# Design review of an antibody Fv against a phage protein

The antibody Fv covered a patch of its target, a phage protein, where a largely hydrophobic helix lay beside a polar loop and short strands, with an arginine and an aspartate close by. All structures and binding effects described here were computed, and none was measured in a laboratory.

Target sequence: MSMEDMQEEIELWEINTQSFTVFNSMSTQWRTGMGGATGLDYAVLPVVMELLDVEQDDRKRVFGDVRLMEQEALDTMADARD

Starting design: VH: QVQLQESGPGLVKPSETLSLTCTVSGFGVSSNSWHWVRQAPGKGLEWLGVIISWDLSYYNTPFTSRLTISVDTSKNQFSLKLSSVTAADTAVYYCARADNGAFDHWGQGTLVTVSS VL: EIVLTQSPDFQSVTPKEKVTITCRASQSVGTNLHWYQQKPDQSPKLLIKHASTLQSGIPSRFSGSGSGTDFTLTINSLEAEDAATYYCQQLSSGLWTFGQGTKLEIK

Predicted starting complex, target first:
Amino acid sequence: MSMEDMQEEIELWEINTQSFTVFNSMSTQWRTGMGGATGLDYAVLPVVMELLDVEQDDRKRVFGDVRLMEQEALDTMADARD
Amino acid sequence: QVQLQESGPGLVKPSETLSLTCTVSGFGVSSNSWHWVRQAPGKGLEWLGVIISWDLSYYNTPFTSRLTISVDTSKNQFSLKLSSVTAADTAVYYCARADNGAFDHWGQGTLVTVSS
Amino acid sequence: EIVLTQSPDFQSVTPKEKVTITCRASQSVGTNLHWYQQKPDQSPKLLIKHASTLQSGIPSRFSGSGSGTDFTLTINSLEAEDAATYYCQQLSSGLWTFGQGTKLEIK
């Protein structure tokens, strides 16, 4: 996966900067298996949301957004290995 | 595989700063979350805090004013500084890695005694 | 803050016995509860993760059960090497917290 591909995804999500900030703050939390990254360590997500001042009413939406970004990143990584 | 080892002075004077380093091998410190846990002699385990990403760290409530956890990626280390120590801070200090909420790797622990 | 209360605090046990240790959370933690063994002068060792999943390399005589607020660690046919202190731990409120510990000694 190229940095250009990741940059394009970032530009598409600019209007939801809070969810994007949360996702980027999870960048150290990728879990890995035999085939590479398998997903984020979601046990850490509540602490990240607390530290980034995500309001309680927004957390369900932000969680959903992070899951979408996670899946897109995983798909991009898999395509790059092909 | 993943190994953690604490290092630092074993004796610290009251009112000074306790400073410890955890050296990580077999895994990069710039991934996962890294924790400090302590145990006073004869007592239970107490979680101190975590560093999640670069400058993103979170501390247990009693320690928010005195604790700093930081990372040095060039040395593959993370560190603890606890300011204004008293005898109550005498404990064995462990570094640990969490995976999905559980501490799957621990250092050997280092005793720090706070005494004149 | 979620408080984890273990029972008993201390138990003297005979080899080959079945031993049960409990952990009660002040609020529901779902299955986000983990068990550790700590032998004298050693660091803690993860035994059971997520209430009931045995950690790789841990003997099958150890098992865990429960969900919500009430959890149990069971040692079937205790061995002398199991003399240790056992801790439960949770993460469900953004804080990692431990129970006060249960010490097992061999008679």
């Amino acid at each position: 996966m190229s940095m250009e591909d990741m940059q394009e995804e970032i530009e598409l999500w600019e209007i939801n900067t809070q969810s994007f900030t949360v996702f980027n703050s999870m960048s150290t939390q990728w879990r890995t298996g035999m085939g590479g990254a398998t997903g984020l360590d979601y046990a850490v997500l509540p602490v990240v949301m607390e530290l980034l001042d995500v309001e309680q009413d927004d957390r369900k939406r932000v969680f959903g957004d992070v899951r979408l970004m996670e899946q897109e990143a995983l798909d991009t990584m898999a395509d790059a290995r092909d | 595989q993943v190994q953690l080892q604490e290092s630092g002075p074993g004796l610290v004077k009251p009112s000074e700063t306790l400073s410890l380093t955890c050296t990580v091998s077999g895994f990069g410190v710039s991934s996962n979350s890294w924790h400090w846990v302590r145990q006073a002699p004869g007592k239970g385990l107490e979680w101190l805090g975590v560093i999640i990403s670069w400058d993103l760290s979170y501390y247990n409530t009693p320690f928010t004013s005195r604790l700093t956890i930081s990372v040095d990626t060039s040395k593959n280390q993370f560190s603890l500084k606890l300011s204004s120590v008293t005898a109550a801070d005498t404990a064995v200090y462990y570094c640990a890695r969490a995976d999905n909420g559980a501490f799957d790797h621990w250092g050997q622990g280092t005793l720090v005694t706070v005494s004149s | 803050e979620i408080v984890l209360t273990q029972s008993p605090d201390f138990q003297s046990v005979t080899p080959k016995e079945k031993v049960t240790i409990t952990c009660r959370a002040s609020q529901s933690v779902g299955t986000n509860l983990h068990w550790y063994q700590q032998k004298p002068d050693q660091s803690p060792k993860l035994l059971i993760k997520h209430a009931s999943t045995l950690q790789s390399g841990i003997p099958s005589r150890f098992s865990g059960s429960g969900s919500g607020t009430d959890f149990t660690l069971t040692i079937n046919s205790l061995e002398a090497e199991d003399a240790a202190t056992y801790y439960c731990q949770q993460l469900s409120s953004g804080l990692w917290t431990f129970g006060q510990g249960t010490k097992l000694e061999i008679k």

Numbering runs sequentially along each chain, without an antibody scheme. At the start, heavy-chain Ile52, Leu56 and Tyr58 and light-chain Leu91 and Trp96 covered the target helix from Ala43 to Leu51. Heavy-chain Asn32 and Ile52 hydrogen-bonded to the target loop at Thr28 and Gln29, while heavy-chain Asp99 and Asn100 met target Arg31 and Asp41. This design served as the first lead.

1. Changing heavy-chain aspartate 99 to tyrosine and asparagine 100 to arginine was predicted to be very harmful. In CDR-H3, Asp99 had formed a salt bridge with target Arg31, and Asn100 a backbone hydrogen bond with target Asp41. The variant could not be placed reliably on the target. Removing a negative charge and adding a positive one near Arg31 was a plausible cause, though the edits were not separated.

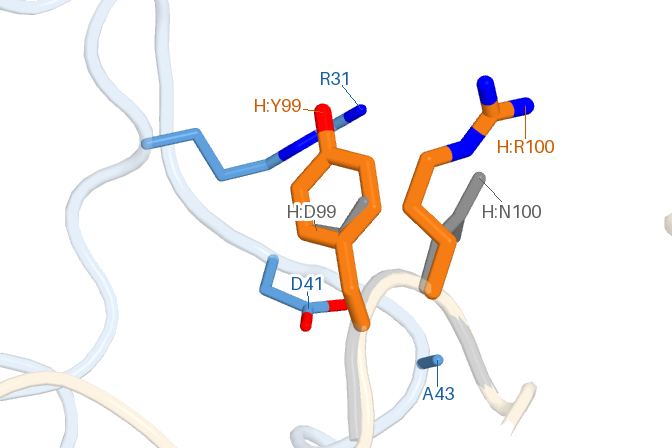
Heavy-chain aspartate 99 to tyrosine and asparagine 100 to arginine, laid onto the earlier pose, with old side chains gray, new ones orange and target Arg31, Asp41 and Ala43 blue. Here and below, any dashes link polar atoms that lie close in one sampled model; the discussion ignores those that don't recur across predictions.

2. Heavy-chain serine 30 to glutamate was predicted to be neutral and was not kept. Both side chains only grazed target Thr28, suggesting that this CDR-H1 position lay too near the rim for the new charge to find a partner.

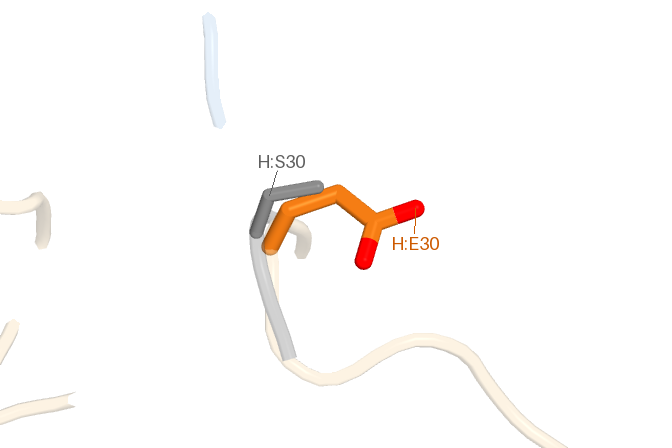
Heavy-chain serine 30 to glutamate, with no target residue close enough to be drawn.

3. With light-chain glycine 94 to alanine, predicted affinity rose sharply, and the variant became the current lead. Glycine in CDR-L3 had scarcely reached target Val47, whereas alanine rested against both Pro46 and Val47. The added methyl group probably filled space against the hydrophobic helix and may also have stiffened the loop. The gain came even though heavy-chain Ile52 lost its packing against target Gln29, Val47 and Val48.

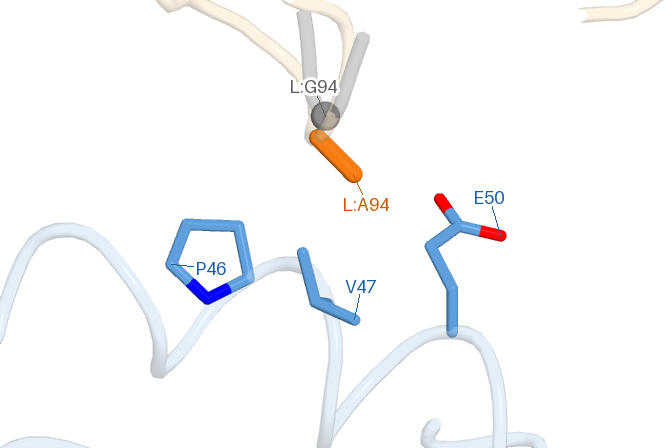
Light-chain glycine 94 to alanine, with target Pro46, Val47 and Glu50.

4. Heavy-chain asparagine 32 to tyrosine, together with light-chain threonine 31 to asparagine, was favored by the calculation, and both edits were carried forward. Tyr32 kept the backbone hydrogen bonds to target Thr28 and Gln29 and added contact with Arg31, whose flat charged group suits an aromatic neighbor. Light-chain position 31 had no stable contact before or after, so the tyrosine was the likelier contributor, although this variant did not isolate it.

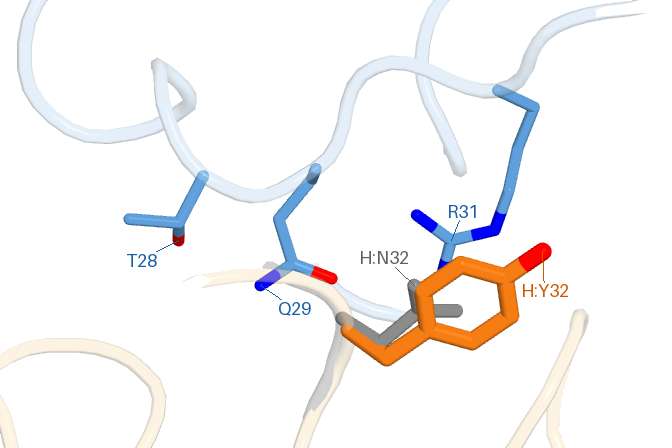
Heavy-chain asparagine 32 to tyrosine, with target Thr28, Gln29 and Arg31.

5. Light-chain leucine 91 to serine left computed binding about level, and the current lead stayed. Leucine had sat against target Ala43, which serine hardly reached. Light-chain Trp96 shifted its contact from target Val47 to Ala43, perhaps compensating for the smaller side chain.

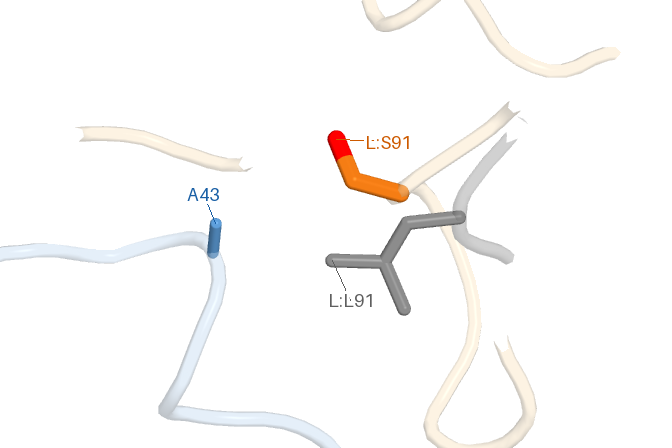
Light-chain leucine 91 to serine, with target Ala43.

6. Combining heavy-chain leucine 56 to isoleucine with alanine 98 to histidine sent computed binding far down. Leu56 had lain against target Ser25 and Leu51, and Ala98 had just brushed target Arg31. No dependable complex emerged. Branching nearer the backbone at position 56 or extra bulk at 98 could each have spoiled the fit.

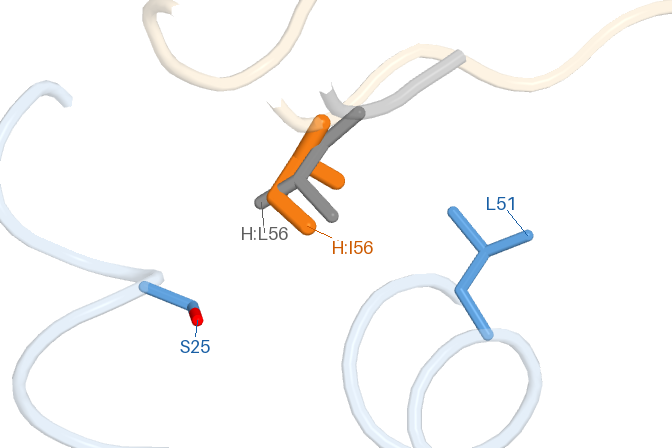
Heavy-chain leucine 56 to isoleucine, with target Ser25 and Leu51.

7. On its own, heavy-chain serine 33 to lysine was predicted to be strongly deleterious. Serine had made light contact with target Gln29 and Val44, where the loop met the helix, and with lysine the binding geometry became uncertain. A long, charged side chain probably had too little room at this junction.

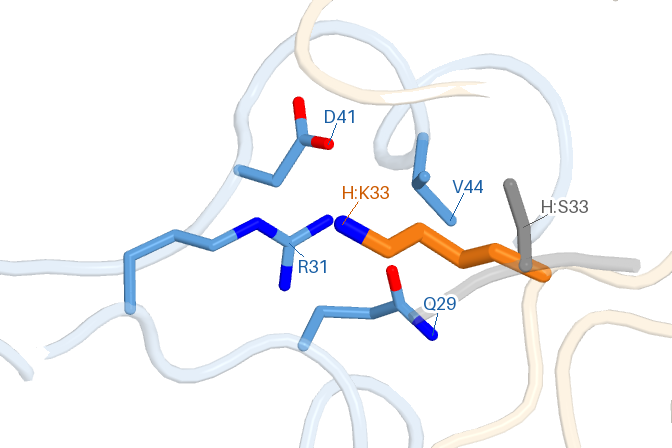
Heavy-chain serine 33 to lysine, laid onto the earlier pose, with target Gln29, Arg31, Asp41 and Val44.

8. After heavy-chain serine 57 to valine, predicted affinity fell steeply. Either residue at this CDR-H2 position only skimmed target Leu51, so the contacts did not explain the loss.

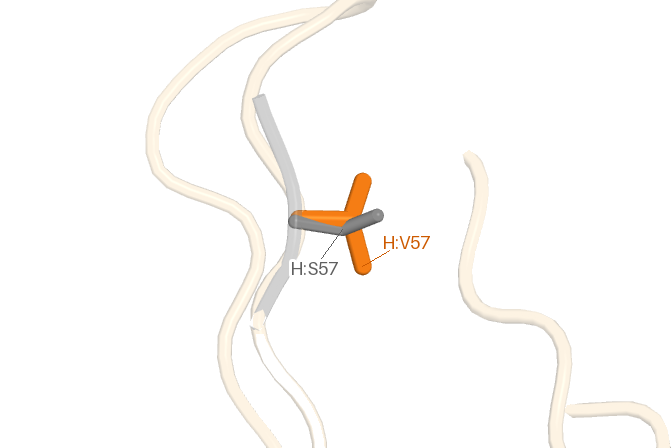
Heavy-chain serine 57 to valine, with no target residue near enough to be drawn.

9. Heavy-chain tyrosine 32 to phenylalanine, leucine 56 to valine and tyrosine 58 to alanine were together strongly disfavored by the calculation. Tyr32 had engaged the target loop and Arg31, Leu56 had covered target Ser25 and Leu51, and Tyr58 had spanned target Val47, Glu50 and Leu51. The variant had no trustworthy placement. Shrinking two side chains over the helix probably removed useful packing, but no single edit could be blamed.

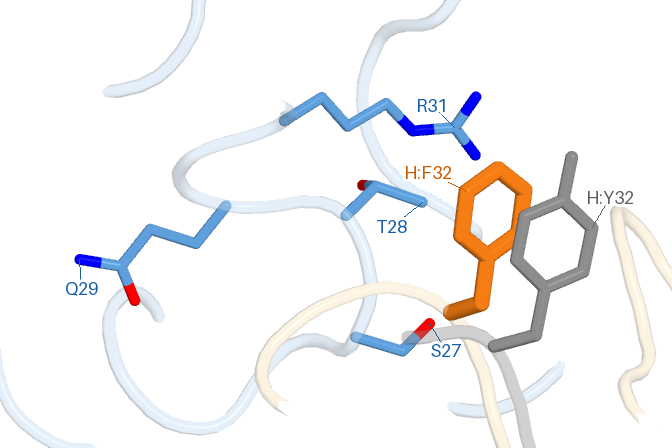
Heavy-chain tyrosine 32 to phenylalanine, with target Ser27, Thr28, Gln29 and Arg31.

10. The pairing of heavy-chain serine 30 to alanine and serine 33 to threonine was predicted to be very harmful. Ser30 had lightly touched target Thr28, as Ser33 had target Gln29 and Val44, yet these modest edits left no reliable complex. Since position 30 had accepted glutamate and position 33 had not accepted lysine, crowding by threonine's extra methyl group seemed the likelier cause.

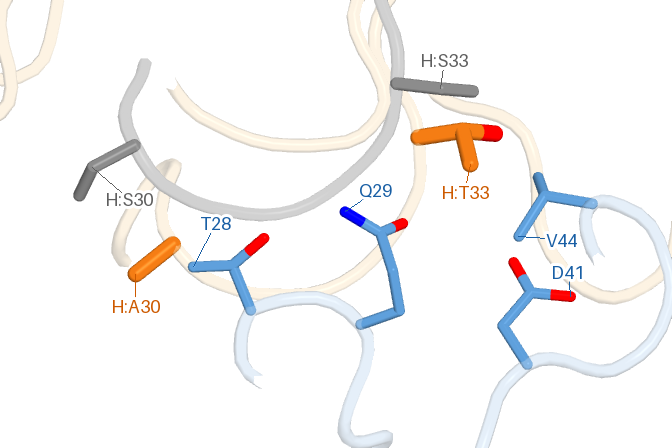
Heavy-chain serine 30 to alanine and serine 33 to threonine, with target Thr28, Gln29, Asp41 and Val44.

11. When heavy-chain tyrosine 32 to asparagine, aspartate 99 to arginine and glycine 101 to asparagine were combined, computed binding went down sharply. The edits removed the ring beside target Arg31, replaced that arginine's salt-bridge partner with a like charge, and added bulk where glycine had grazed target Ala43. Any of these might have contributed, and the new contacts could not be established.

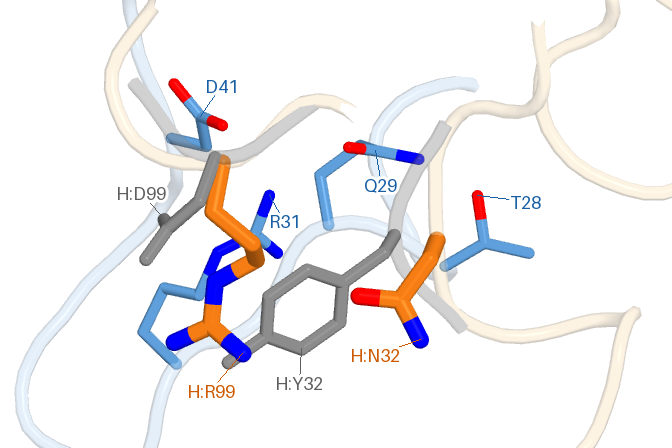
Heavy-chain aspartate 99 to arginine and tyrosine 32 to asparagine, laid onto the earlier pose, with target Thr28, Gln29, Arg31 and Asp41.

12. A variant with heavy-chain serine 31 to glycine, tyrosine 32 to histidine and asparagine 100 to lysine fell far below the current lead in predicted affinity. Ser31 had brushed target Thr28, Tyr32 had met the target loop and Arg31, and Asn100 had hydrogen-bonded to target Asp41. No convincing arrangement replaced these contacts. As in the first variant, added positive charge in CDR-H3 was a possible cause, but so was a looser CDR-H1 with a smaller ring.

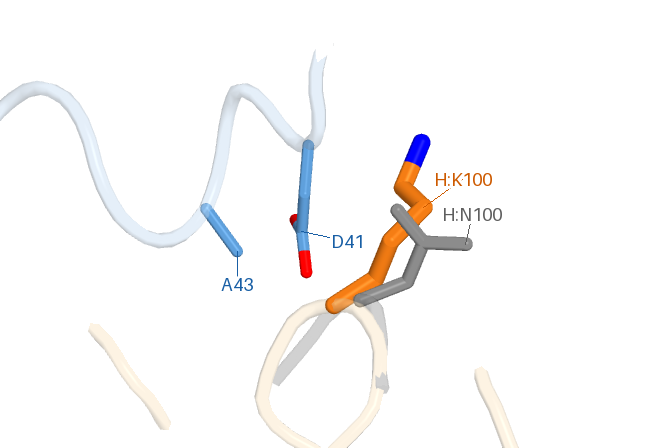
Heavy-chain asparagine 100 to lysine, laid onto the earlier pose, with target Asp41 and Ala43.

13. Heavy-chain tryptophan 54 to glutamate and asparagine 100 to tyrosine, with light-chain leucine 91 to serine, were predicted to be beneficial, and all three entered the current lead. Tyr100 retained the backbone hydrogen bond to target Asp41 and added packing against Arg31 and Asp41. Neither residue at heavy-chain position 54 made a lasting contact. Light-chain Ser91 again drew back from target Ala43 as Trp96 moved there from Val47. Because that edit had been neutral alone, the new ring offered the most direct explanation, though an effect of Glu54 could not be excluded.

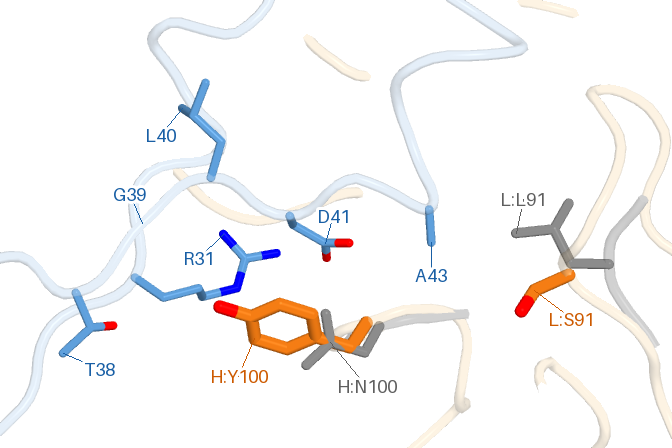
Heavy-chain asparagine 100 to tyrosine and light-chain leucine 91 to serine, with target Arg31, Thr38, Gly39, Leu40, Asp41 and Ala43.

14. Heavy-chain tyrosine 32 to isoleucine brought a large fall in predicted affinity. The backbone hydrogen bonds to target Thr28 and Gln29 survived, but the contact with Arg31 disappeared. Heavy-chain Ile52 also lost packing against target Gln29 and Val47 while gaining a backbone hydrogen bond to Gln29. This single edit indicated that the tyrosine side chain mattered, probably by covering Arg31 and helping to seat the neighboring loop.

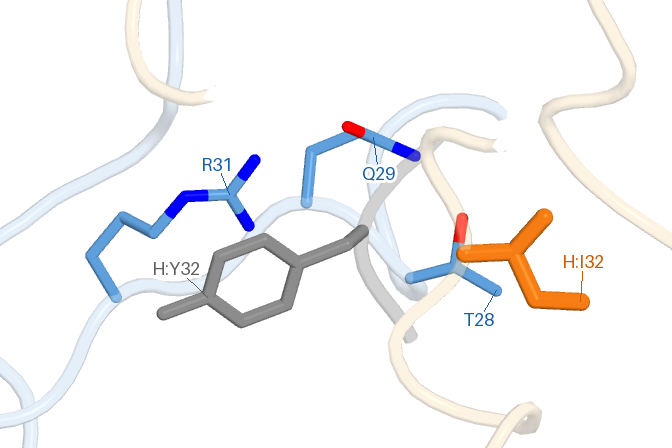
Heavy-chain tyrosine 32 to isoleucine, with target Thr28, Gln29 and Arg31.

15. Taken together, heavy-chain alanine 98 to tyrosine and tyrosine 100 to aspartate were predicted to be highly deleterious. Ala98 had only just reached target Arg31 and Asp41, while Tyr100 had rested against both. The variant could not be positioned with confidence. A large ring at position 98 may not have fitted, and aspartate at 100 may have both lost packing and repelled Asp41.

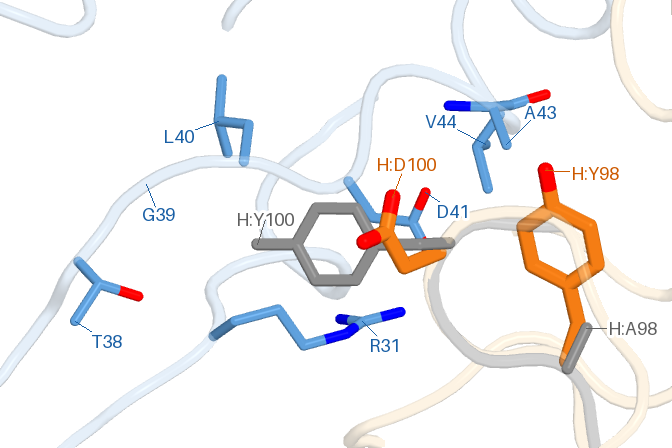
Heavy-chain alanine 98 to tyrosine and tyrosine 100 to aspartate, laid onto the earlier pose, with target residues including Arg31, Asp41, Ala43 and Val44.

16. With light-chain serine 91 to tryptophan, computed binding went down. Where serine had grazed target Ala43, the indole lay against both Tyr42 and Ala43, and light-chain Trp96 regained target Val47. However, heavy-chain Ile52 lost packing against target Gln29 and Val47. The bulky ring may have gained local contact at the expense of the heavy chain's fit.

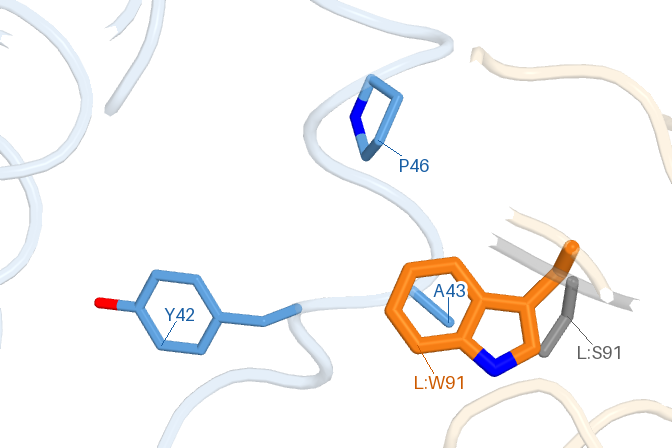
Light-chain serine 91 to tryptophan, with target Tyr42, Ala43 and Pro46.

17. Heavy-chain tyrosine 32 to aspartate plus isoleucine 52 to asparagine was heavily disfavored by the calculation. Tyr32 had bridged the target loop and Arg31, while Ile52 had hydrogen-bonded to target Thr28 and nestled against Gln29, Val44 and Val47. No reliable binding mode remained. Losing both an aromatic ring and a central hydrophobic side chain was the probable reason, with each edit's share unknown.

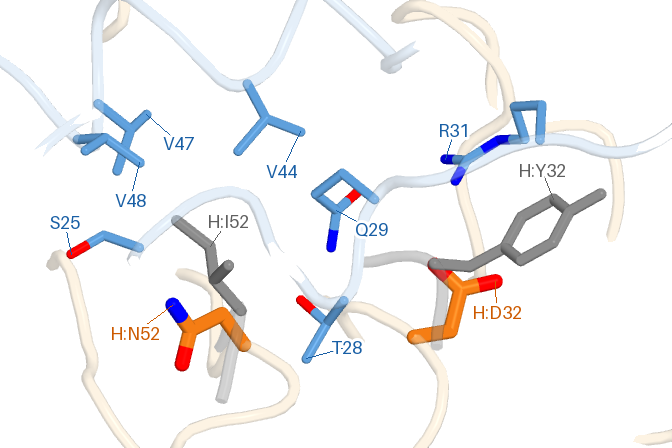
Heavy-chain tyrosine 32 to aspartate and isoleucine 52 to asparagine, laid onto the earlier pose, with target residues including Thr28, Gln29, Arg31, Val44 and Val47.

Variant 13 was the best design overall, with a confidently modelled interface and predicted binding far above that of the start. It differed from the start by heavy-chain Tyr32, Glu54 and Tyr100 and light-chain Asn31, Ser91 and Ala94.

Final design: VH: QVQLQESGPGLVKPSETLSLTCTVSGFGVSSYSWHWVRQAPGKGLEWLGVIISEDLSYYNTPFTSRLTISVDTSKNQFSLKLSSVTAADTAVYYCARADYGAFDHWGQGTLVTVSS VL: EIVLTQSPDFQSVTPKEKVTITCRASQSVGNNLHWYQQKPDQSPKLLIKHASTLQSGIPSRFSGSGSGTDFTLTINSLEAEDAATYYCQQSSSALWTFGQGTKLEIK

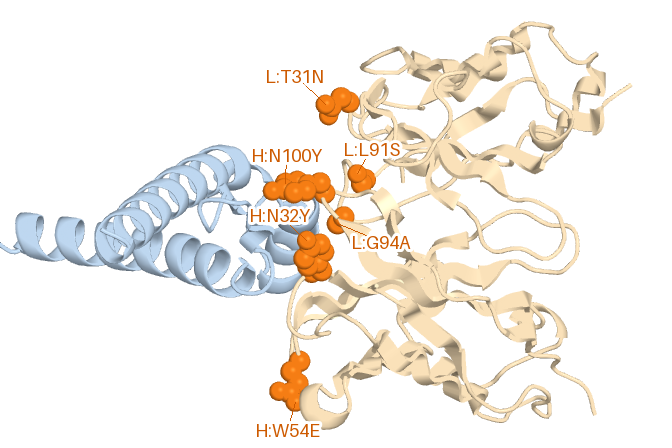
The whole final complex, with the target pale blue, the binder pale orange and the side chains that differ from the start as orange spheres.

Around target Arg31 and Asp41, the predictions favored tyrosines at heavy-chain positions 32 and 100 alongside the Asp99 salt bridge, with the clearest evidence for Tyr32. Every lead kept backbone hydrogen bonds to target Thr28, Gln29 and Asp41. Along the target helix, the predictions favored hydrophobic and aromatic cover from heavy-chain Val50, Ile52, Leu56 and Tyr58 and light-chain Trp96, completed by the small methyl group of light-chain Ala94 against target Pro46, Val47 and Glu50. Light-chain position 91 accepted leucine or serine.

The single edits to avoid, by these predictions, were isoleucine at heavy-chain 32, lysine at 33, valine at 57 and tryptophan at light-chain 91. On the weaker evidence of combined edits, the predictions also favored keeping heavy-chain positions 33, 98 and 101 small, keeping positive charge away from 99 and either charge away from 100, and avoiding smaller or more polar replacements for the heavy-chain residues that covered the helix.